# Fitting a nanobody to an acidic protein surface

A surface rich in glutamate and aspartate poses an awkward problem for a binder. Carboxylates are comfortable in water, and a partner that covers them has to make up for the water it displaces while also fitting the uncharged groups in between. The surface here belongs to a transcriptional coactivator p15 (PC4) C-terminal domain-containing protein from Desulfarculaceae.

The target sequence: MATDYDELTIHYEEDGEVVVEELDKVILQKGTWTSVLYRYRQIDRKTGEMGPPKAALRRYQKTHGMYRKRDSINLSEKSAALLVEKLNQWFELG

The starting binder, a nanobody of 119 residues: QLQLVESGGGLVQPGGSLRLSCEASGFTFSKKTMYWYRQAPGKQRELVAFIYSGGRTNYADSVKGRFTISRDNAKNTVYLQMNSLRPEDTAIYYCVTIVSEEGDNFLYWGKGTPVTVSS

Predicted starting complex, target first:
């Protein structure tokens, strides 16, 4: 179990082969409830190569000094574009 | 107890070379993907390279052609050969592996070995 933000990852492997490759990680909210935005690639079973970069939002709860994954939302490029557009509008972000 | 101990860092001039080593214990090394990460001053940690249990390798674009990751399963050791070093390669370099527990994956970090590339 992870005890530090640096230990959190979206990396995933099966039998020594990487299935999900973490490209970037941003801690959006620290604390007992921790939100992390990941940029990652996933193996494309049809081609045997890594697919295009994707994004995921995960939420963890720290209990007894350890982070436990509670939620994970994968964002397509289309969903991410709409999310950014609406958040810019709602919060009047530059 | 799981341990990752890096060595081989130091001060080097641009264009120089260094070879980093990471000695692992407390797990079945031959079955694990091993990673090198680095953290430059004021920046987040970033992936540099990894090597699968079967020996296939992957590199960040910024180091392709200059860095080579390798492993010696008999010695439980992963290496990073760094050639044609640039000031931008200045960072603490970390040996890393994935620890899996109850369906969750975590990065386990070594203590790091500092590399400084300066003229």
């Amino acid at each position: 179990m992870a005890t530090d933000y640096d230990e959190l990852t979206i990396h995933y492997e099966e039998d020594g082969e990487v299935v999900v490759e973490e490209l970037d990680k941003v801690i959006l909210q620290k604390g007992t409830w921790t939100s992390v935005l990941y940029r990652y690639r996933q193996i494309d079973r049809k081609t045997g190569e890594m697919g295009p970069p994707k994004a995921a939002l995960r939420r963890y709860q720290k209990t007894h000094g350890m982070y436990r994954k509670r939620d994970s939302i994968n964002l397509s490029e289309k969903s991410a574009a709409l999310l950014v557009e609406k958040l810019n509008q709602w919060f009047e972000l530059g | 107890q799981l341990q990752l101990v890096e060595s081989g860092g130091g001060l080097v001039q641009p264009g120089g070379s260094l070879r980093l080593s990471c000695e692992a214990s407390g797990f079945t090394f031959s079955k694990k993907t091993m990673y090198w990460y680095r953290q430059a001053p004021g920046k987040q940690r970033e992936l540099v390279a990894f090597i699968y249990s079967g020996g296939r390798t992957n590199y960040a674009d910024s180091v392709k052609g200059r860095f080579t990751i390798s492993r010696d399963n008999a010695k439980n050791t992963v290496y990073l050969q760094m050639n044609s070093l640039r000031p931008e390669d200045t960072a603490i370099y970390y040996c890393v592996t994935i620890v899996s527990e109850e369906g969750d994956n975590f990065l386990y970090w070594g203590k790091g070995t500092p590399v400084t590339v300066s003229s």

All structures and binding outcomes here are computed predictions, with no measurements behind them. Residues are numbered sequentially along each chain, without an antibody numbering scheme. Each trial makes one or two substitutions in the reference, the best binder so far, within the binding loops CDR1, CDR2 and CDR3.

## The CDR3 and CDR2 loops

The first trial pairs F106L with L107H in CDR3. The starting design has no reliable placement on the target, so neither old residue has known contacts. Predicted binding deteriorates versus the reference. The variant cannot be placed with confidence either, leaving the loss unexplained.

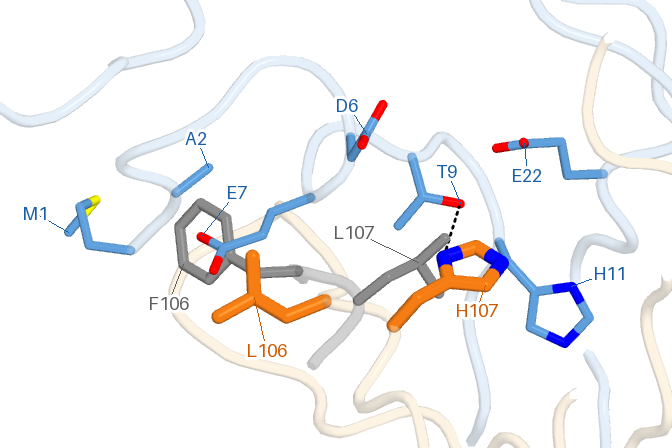
F106L and L107H near target residues E7, T9 and H11, with old side chains in gray, new ones in orange and the target's residues in blue. The close-ups each come from a single predicted structure, whose polar contacts are dashed; the text goes by what most predictions agree on, which may be fewer bonds.

Next, N58D turns a CDR2 amide, also without known partners, into a carboxylate. The modelled hold on the target is about unchanged. The binding geometry remains uncertain, and the starting design stays the reference.

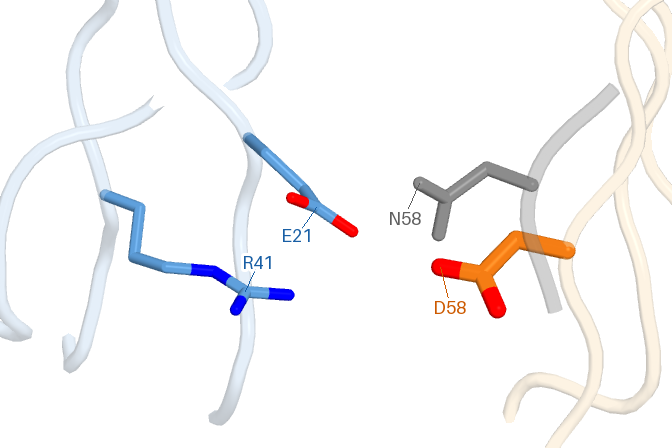
N58D with target residues E21 and R41.

I98L moves a branch point in a CDR3 side chain whose contacts are likewise unresolved. Here the substitution raises predicted binding, and it is carried forward. The binder now has a defined position, with L98 resting against the target's H11, Y12 and E13. Leucine branches farther from the backbone than isoleucine, which may help it settle against this strand.

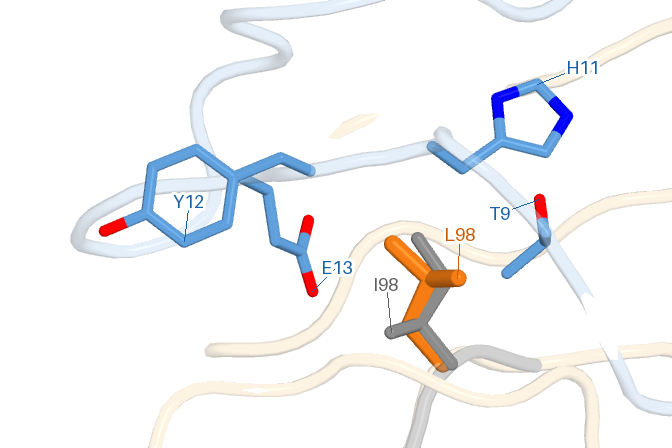
I98L beside target residues H11, Y12 and E13.

## CDR3 and the target's strands

E101W and F106Y change two residues at the target's N-terminus. The binder's E101 touches target M1 and hydrogen bonds to its backbone, while F106 lies against target M1 and A2. After these substitutions, the binder is expected to bind tighter, and both enter the reference.

W101 and Y106 now meet the target's M66, and Y106 hydrogen bonds to the backbone of target Y67. Methionine packs well against aromatic rings, and a strand may offer firmer footing than a chain end, although the credit cannot be divided between the two changes.

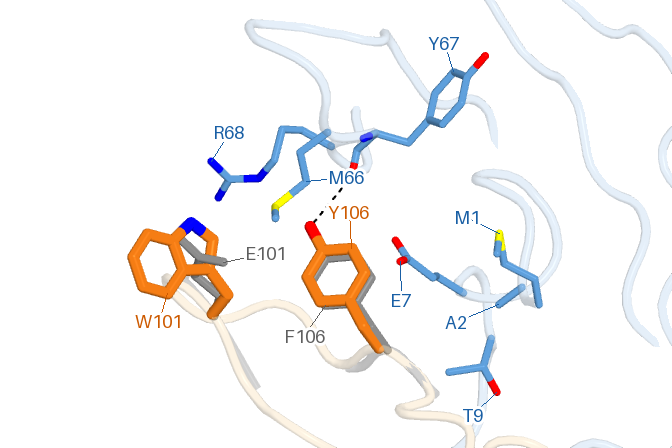
E101W and F106Y with target residues M1, A2, M66 and Y67.

L98F puts a ring in place of the leucine touching target H11, Y12 and E13. This binder is predicted to bind far less avidly than the reference. F98 loses contact with target Y12, and the binder's K32 salt bridge and T33 backbone hydrogen bond to target E13 disappear. Binder Y35 replaces Y37 as hydrogen bond partner to target H11. The ring probably takes up enough room to shift its neighbors.

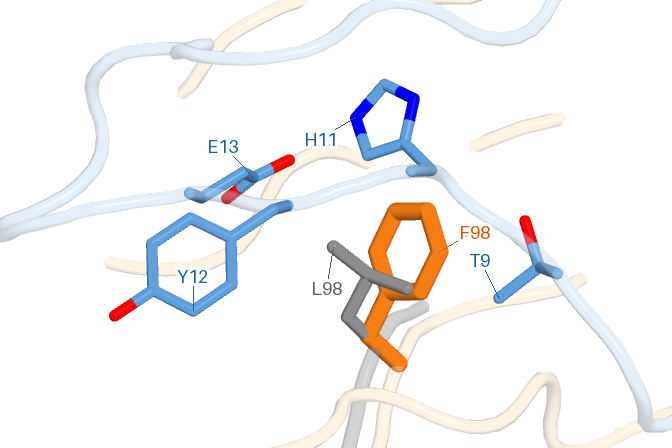
L98F beside target residues H11, Y12 and E13.

L98T comes with W101Y, changing that same leucine and the tryptophan on target M66. All told, the variant binds about the same in the model, and neither change is kept. T98 touches target H11 and hydrogen bonds to E13, perhaps offsetting lost packing, while Y101 still covers target M66.

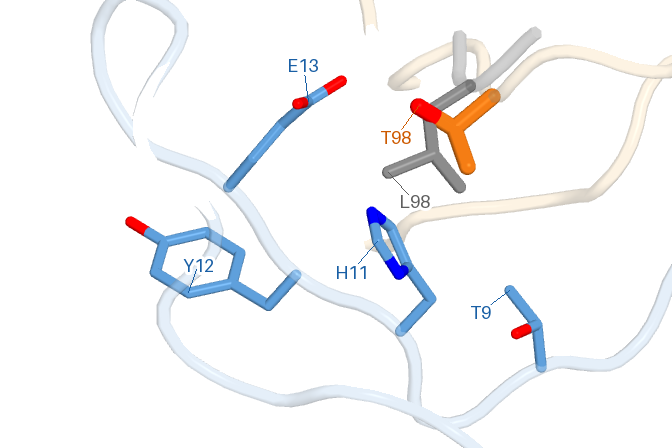
L98T with target residues H11, Y12 and E13.

L107K adds a positive charge where leucine lies across target E7 and T9 and pairs its backbone with that of E7. Computed binding deteriorates, so leucine stays. K107 retains those contacts and forms a salt bridge with target E22, but also approaches target K25. Repulsion and the cost of shedding water may outweigh the new ion pair.

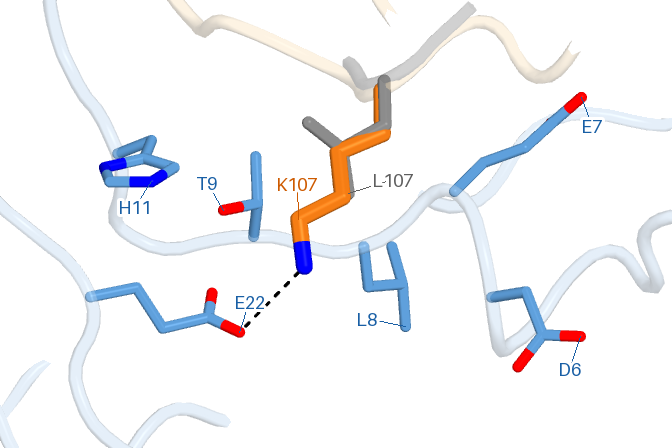
L107K with target residues E7, T9 and E22.

## Along the target from E7 to E21, and across to R68

F50N removes a CDR2 ring that leans on target V18 and E21. The predicted hold is essentially unchanged, and the reference keeps phenylalanine. N50 makes no lasting contact, the binder's K32 loses its bridge to target E13, and W101 picks up target M1. The ring appears dispensable in this setting.

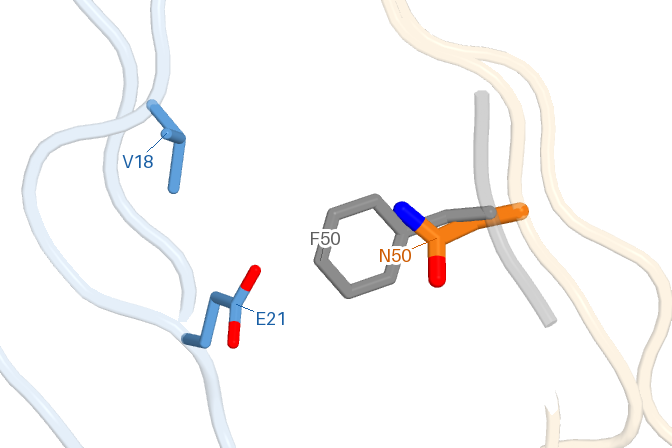
F50N beside target residues V18 and E21.

F50A removes that ring again, while L107N puts an amide in place of the leucine on target E7 and T9. Here the pair lowers predicted binding sharply, and the binder can no longer be placed reliably. The tolerance for F50N casts suspicion on L107N, but alanine at position 50 could also contribute.

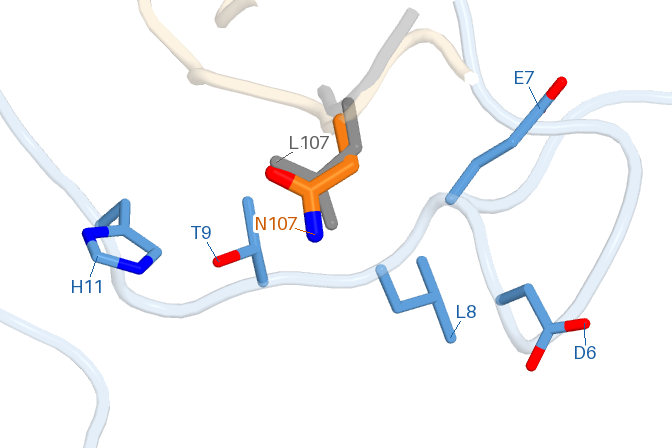
L107N with target residues E7, T9 and H11.

L98Y sets a phenol where leucine meets target H11, Y12 and E13. After this substitution, the binder is expected to bind much more loosely. No dependable geometry emerges, though the result fits the crowding suggested by phenylalanine.

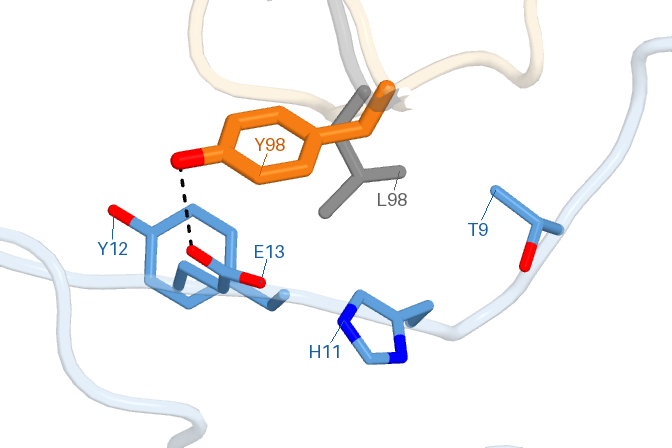
L98Y beside target residues H11, Y12 and E13.

E102Q neutralizes a CDR3 residue that holds target R68 through a salt bridge and a backbone hydrogen bond. By prediction, this binder should bind about as avidly as the reference, which keeps E102. Glutamine still hydrogen bonds to R68, so the charge at position 102 seems optional.

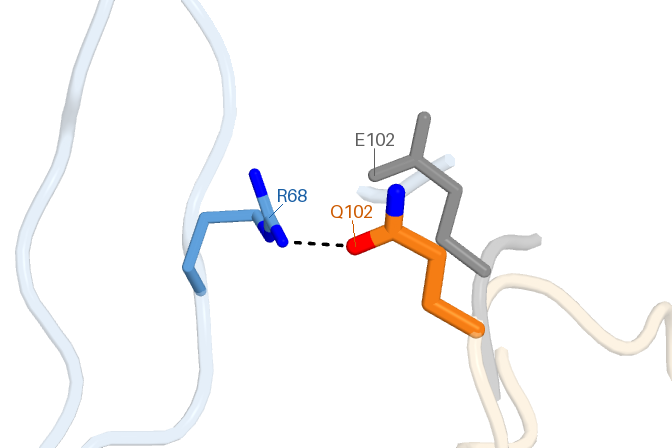
E102Q with target residue R68.

Y35M replaces a CDR1 ring resting on target H11, and L107Y enlarges the leucine over target E7 and T9. All told, the variant binds more weakly in the model and is set aside. M35 only grazes target H11, while Y107 adds H11 to leucine's contacts. Binder N58 gains a hydrogen bond to target E21, but the links from binder K32 to target E13 and binder Y37 to target H11 break. Either substitution could be unsettling the fit around the histidine.

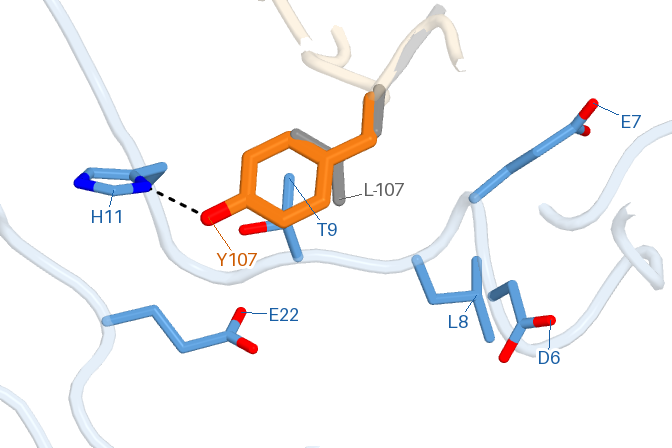
L107Y with target residues E7, T9 and H11.

Y52H changes a CDR2 tyrosine lying on target E17 and V18, alongside L107R at the leucine on target E7 and T9. Predicted binding deteriorates steeply versus the reference. H52 gives up target V18 and hydrogen bonds to the backbone of G16. R107 adds a bond to the target's L8 backbone and, like lysine, bridges to E22 while sitting near K25. Binder K32 and Y37 again lose their links, and Y35 trades packing on target H11 for a hydrogen bond. The new polar contacts apparently cannot repay these losses, whichever substitution causes them.

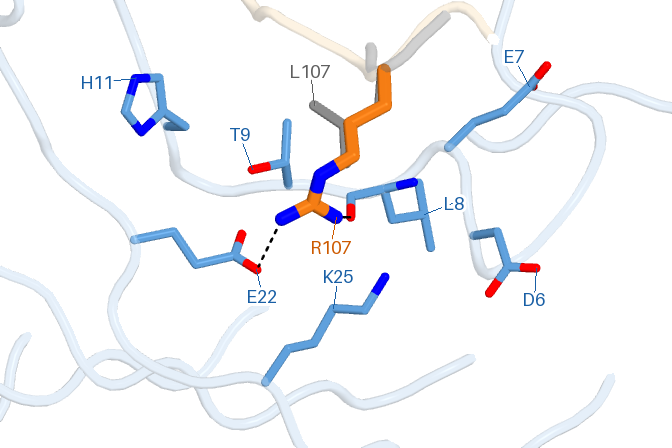
L107R with target residues E7, L8, E22 and K25.

L98T returns at the leucine on target H11 to E13, now with Y106F, which takes the hydroxyl from the tyrosine contacting target M66 and Y67. The modelled hold loosens, and the reference stands. T98 behaves as before, but F106 moves to target E7 and L8, with no bond to Y67. This suggests that the hydroxyl helps position the ring, though Y106F is not tested alone.

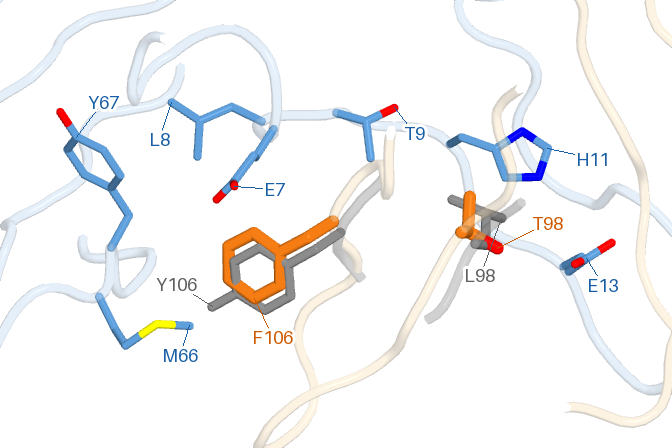
L98T and Y106F with target residues E7, H11, E13, M66 and Y67.

L98R places a long, charged side chain where leucine contacts target H11, Y12 and E13. Here arginine greatly lowers predicted binding, and no trustworthy pose remains. Despite the nearby glutamate, it may simply be too large, as the rings appear to be.

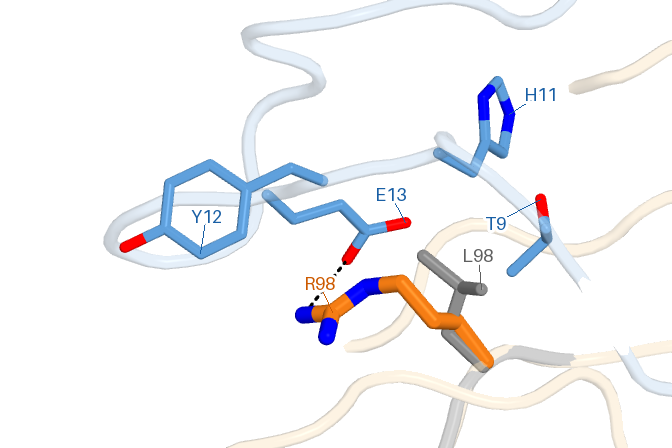
L98R beside target residues H11, Y12 and E13.

## Around the target's G16 turn

Y52M exchanges the ring on target E17 and V18 for a flexible thioether. After this substitution, the binder is predicted to bind much tighter, and it becomes the reference. M52 touches the same two residues, so the contacts alone do not explain the gain. Methionine may mold more closely to the valine and the hydrocarbon stem of the glutamate.

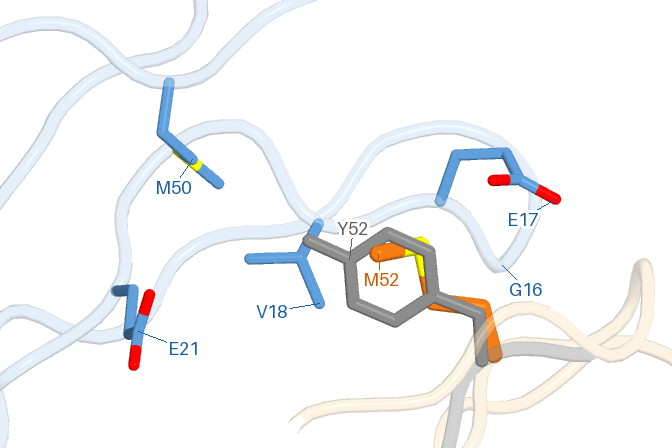
Y52M with target residues G16, E17, V18 and E21.

K32R changes the CDR1 lysine bridging to target E13, while M52Y restores tyrosine over target E17 and V18. This binder is expected to bind far less avidly than the reference. R32 finds no stable partner, and Y52 shifts to target V18 and E21. Binder T33 loses hydrogen bonds to target E13 and G16, although N105 gains contacts with target Y12 and E13. Undoing Y52M plausibly accounts for much of the drop, leaving arginine's share uncertain.

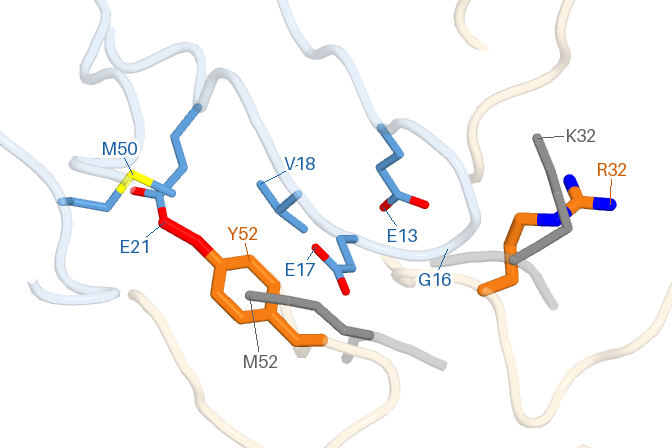
K32R and M52Y with target residues E13, E17, V18 and E21.

K31H alters a lysine that just brushes target D15 and G16. With it, Y106E replaces the ring that now touches target E7 and M66 and bonds to Y67. All told, the variant binds more weakly in the model and is dropped. H31 gains a backbone hydrogen bond with target G16, but E106 and W101 leave target M66 for the N-terminus, and E106 lies near the like charge of target E7. Lost packing and repulsion are plausible causes, though K31H may also play a part.

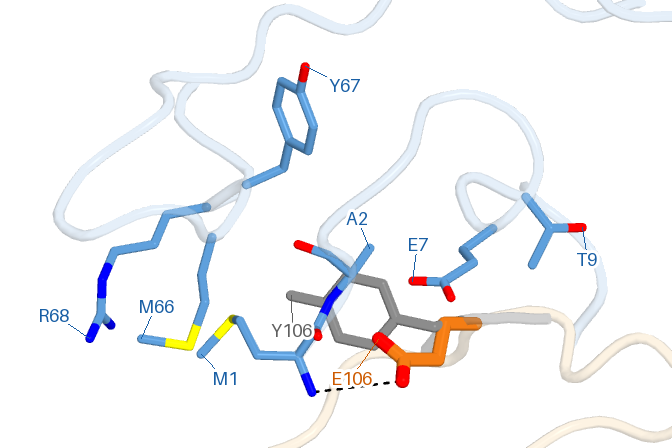
Y106E with target residues M1, A2, E7, M66 and Y67.

K32H swaps the lysine paired with target E13 for a shorter, mostly neutral histidine. Predicted binding deteriorates versus the reference. H32 makes no persistent contact, and binder T33 loses its backbone bond to E13, even as Y35 gains a hydrogen bond to that glutamate. Histidine probably lacks the reach and charge to stand in for lysine.

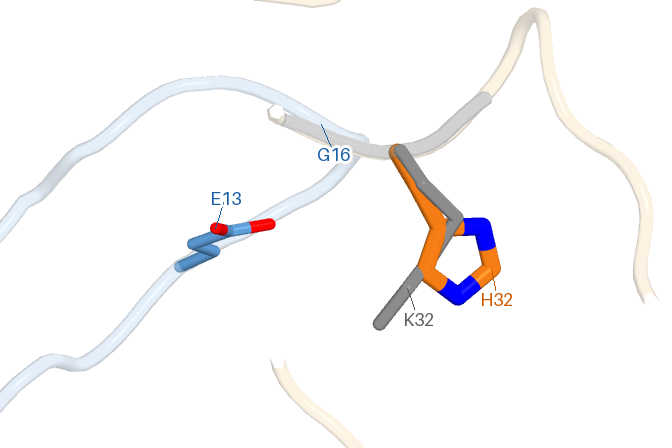
K32H with target residues E13 and G16.

## The whole interface

The best design overall carries Y52M, I98L, E101W and F106Y. It has a confidently modelled interface and is predicted to bind far better than the starting nanobody.

Its sequence: QLQLVESGGGLVQPGGSLRLSCEASGFTFSKKTMYWYRQAPGKQRELVAFIMSGGRTNYADSVKGRFTISRDNAKNTVYLQMNSLRPEDTAIYYCVTLVSWEGDNYLYWGKGTPVTVSS

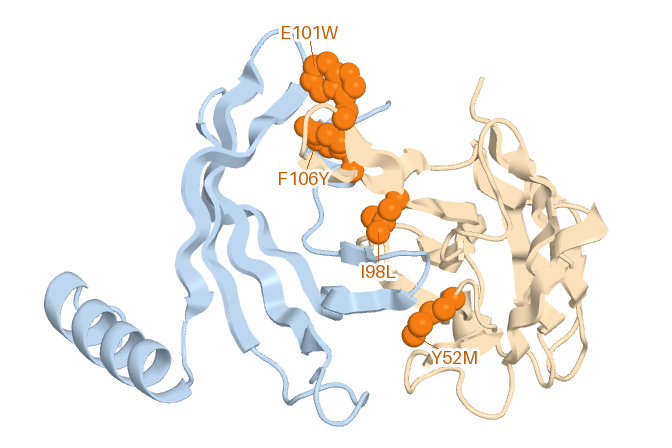
The final complex, with the target in pale blue, the binder in pale orange and the side chains changed by Y52M, I98L, E101W and F106Y as orange spheres.

For all this target's acidity, the predictions favor well-fitted, uncharged side chains at the binder's main packing positions. The clearest cases are leucine at 98, against target H11 to E13, and methionine at 52, over target E17 and V18. Paired substitutions also support aromatic rings at 101 and 106 around target M66, with tyrosine at 106 to reach the backbone of Y67. At 107, no variant tried matches leucine over target E7 and T9.

Around that packing, the predictions favor keeping the binder's K32 and T33 on target E13, and its Y35 and Y37 on target H11. Binder positions 50 and 102 allow more freedom, each accepting an amide. The changes to avoid are rings or arginine at 98, histidine at 32, probably an acid at 106, and a positive charge at 107, where reaching the target's E22 also means approaching its K25.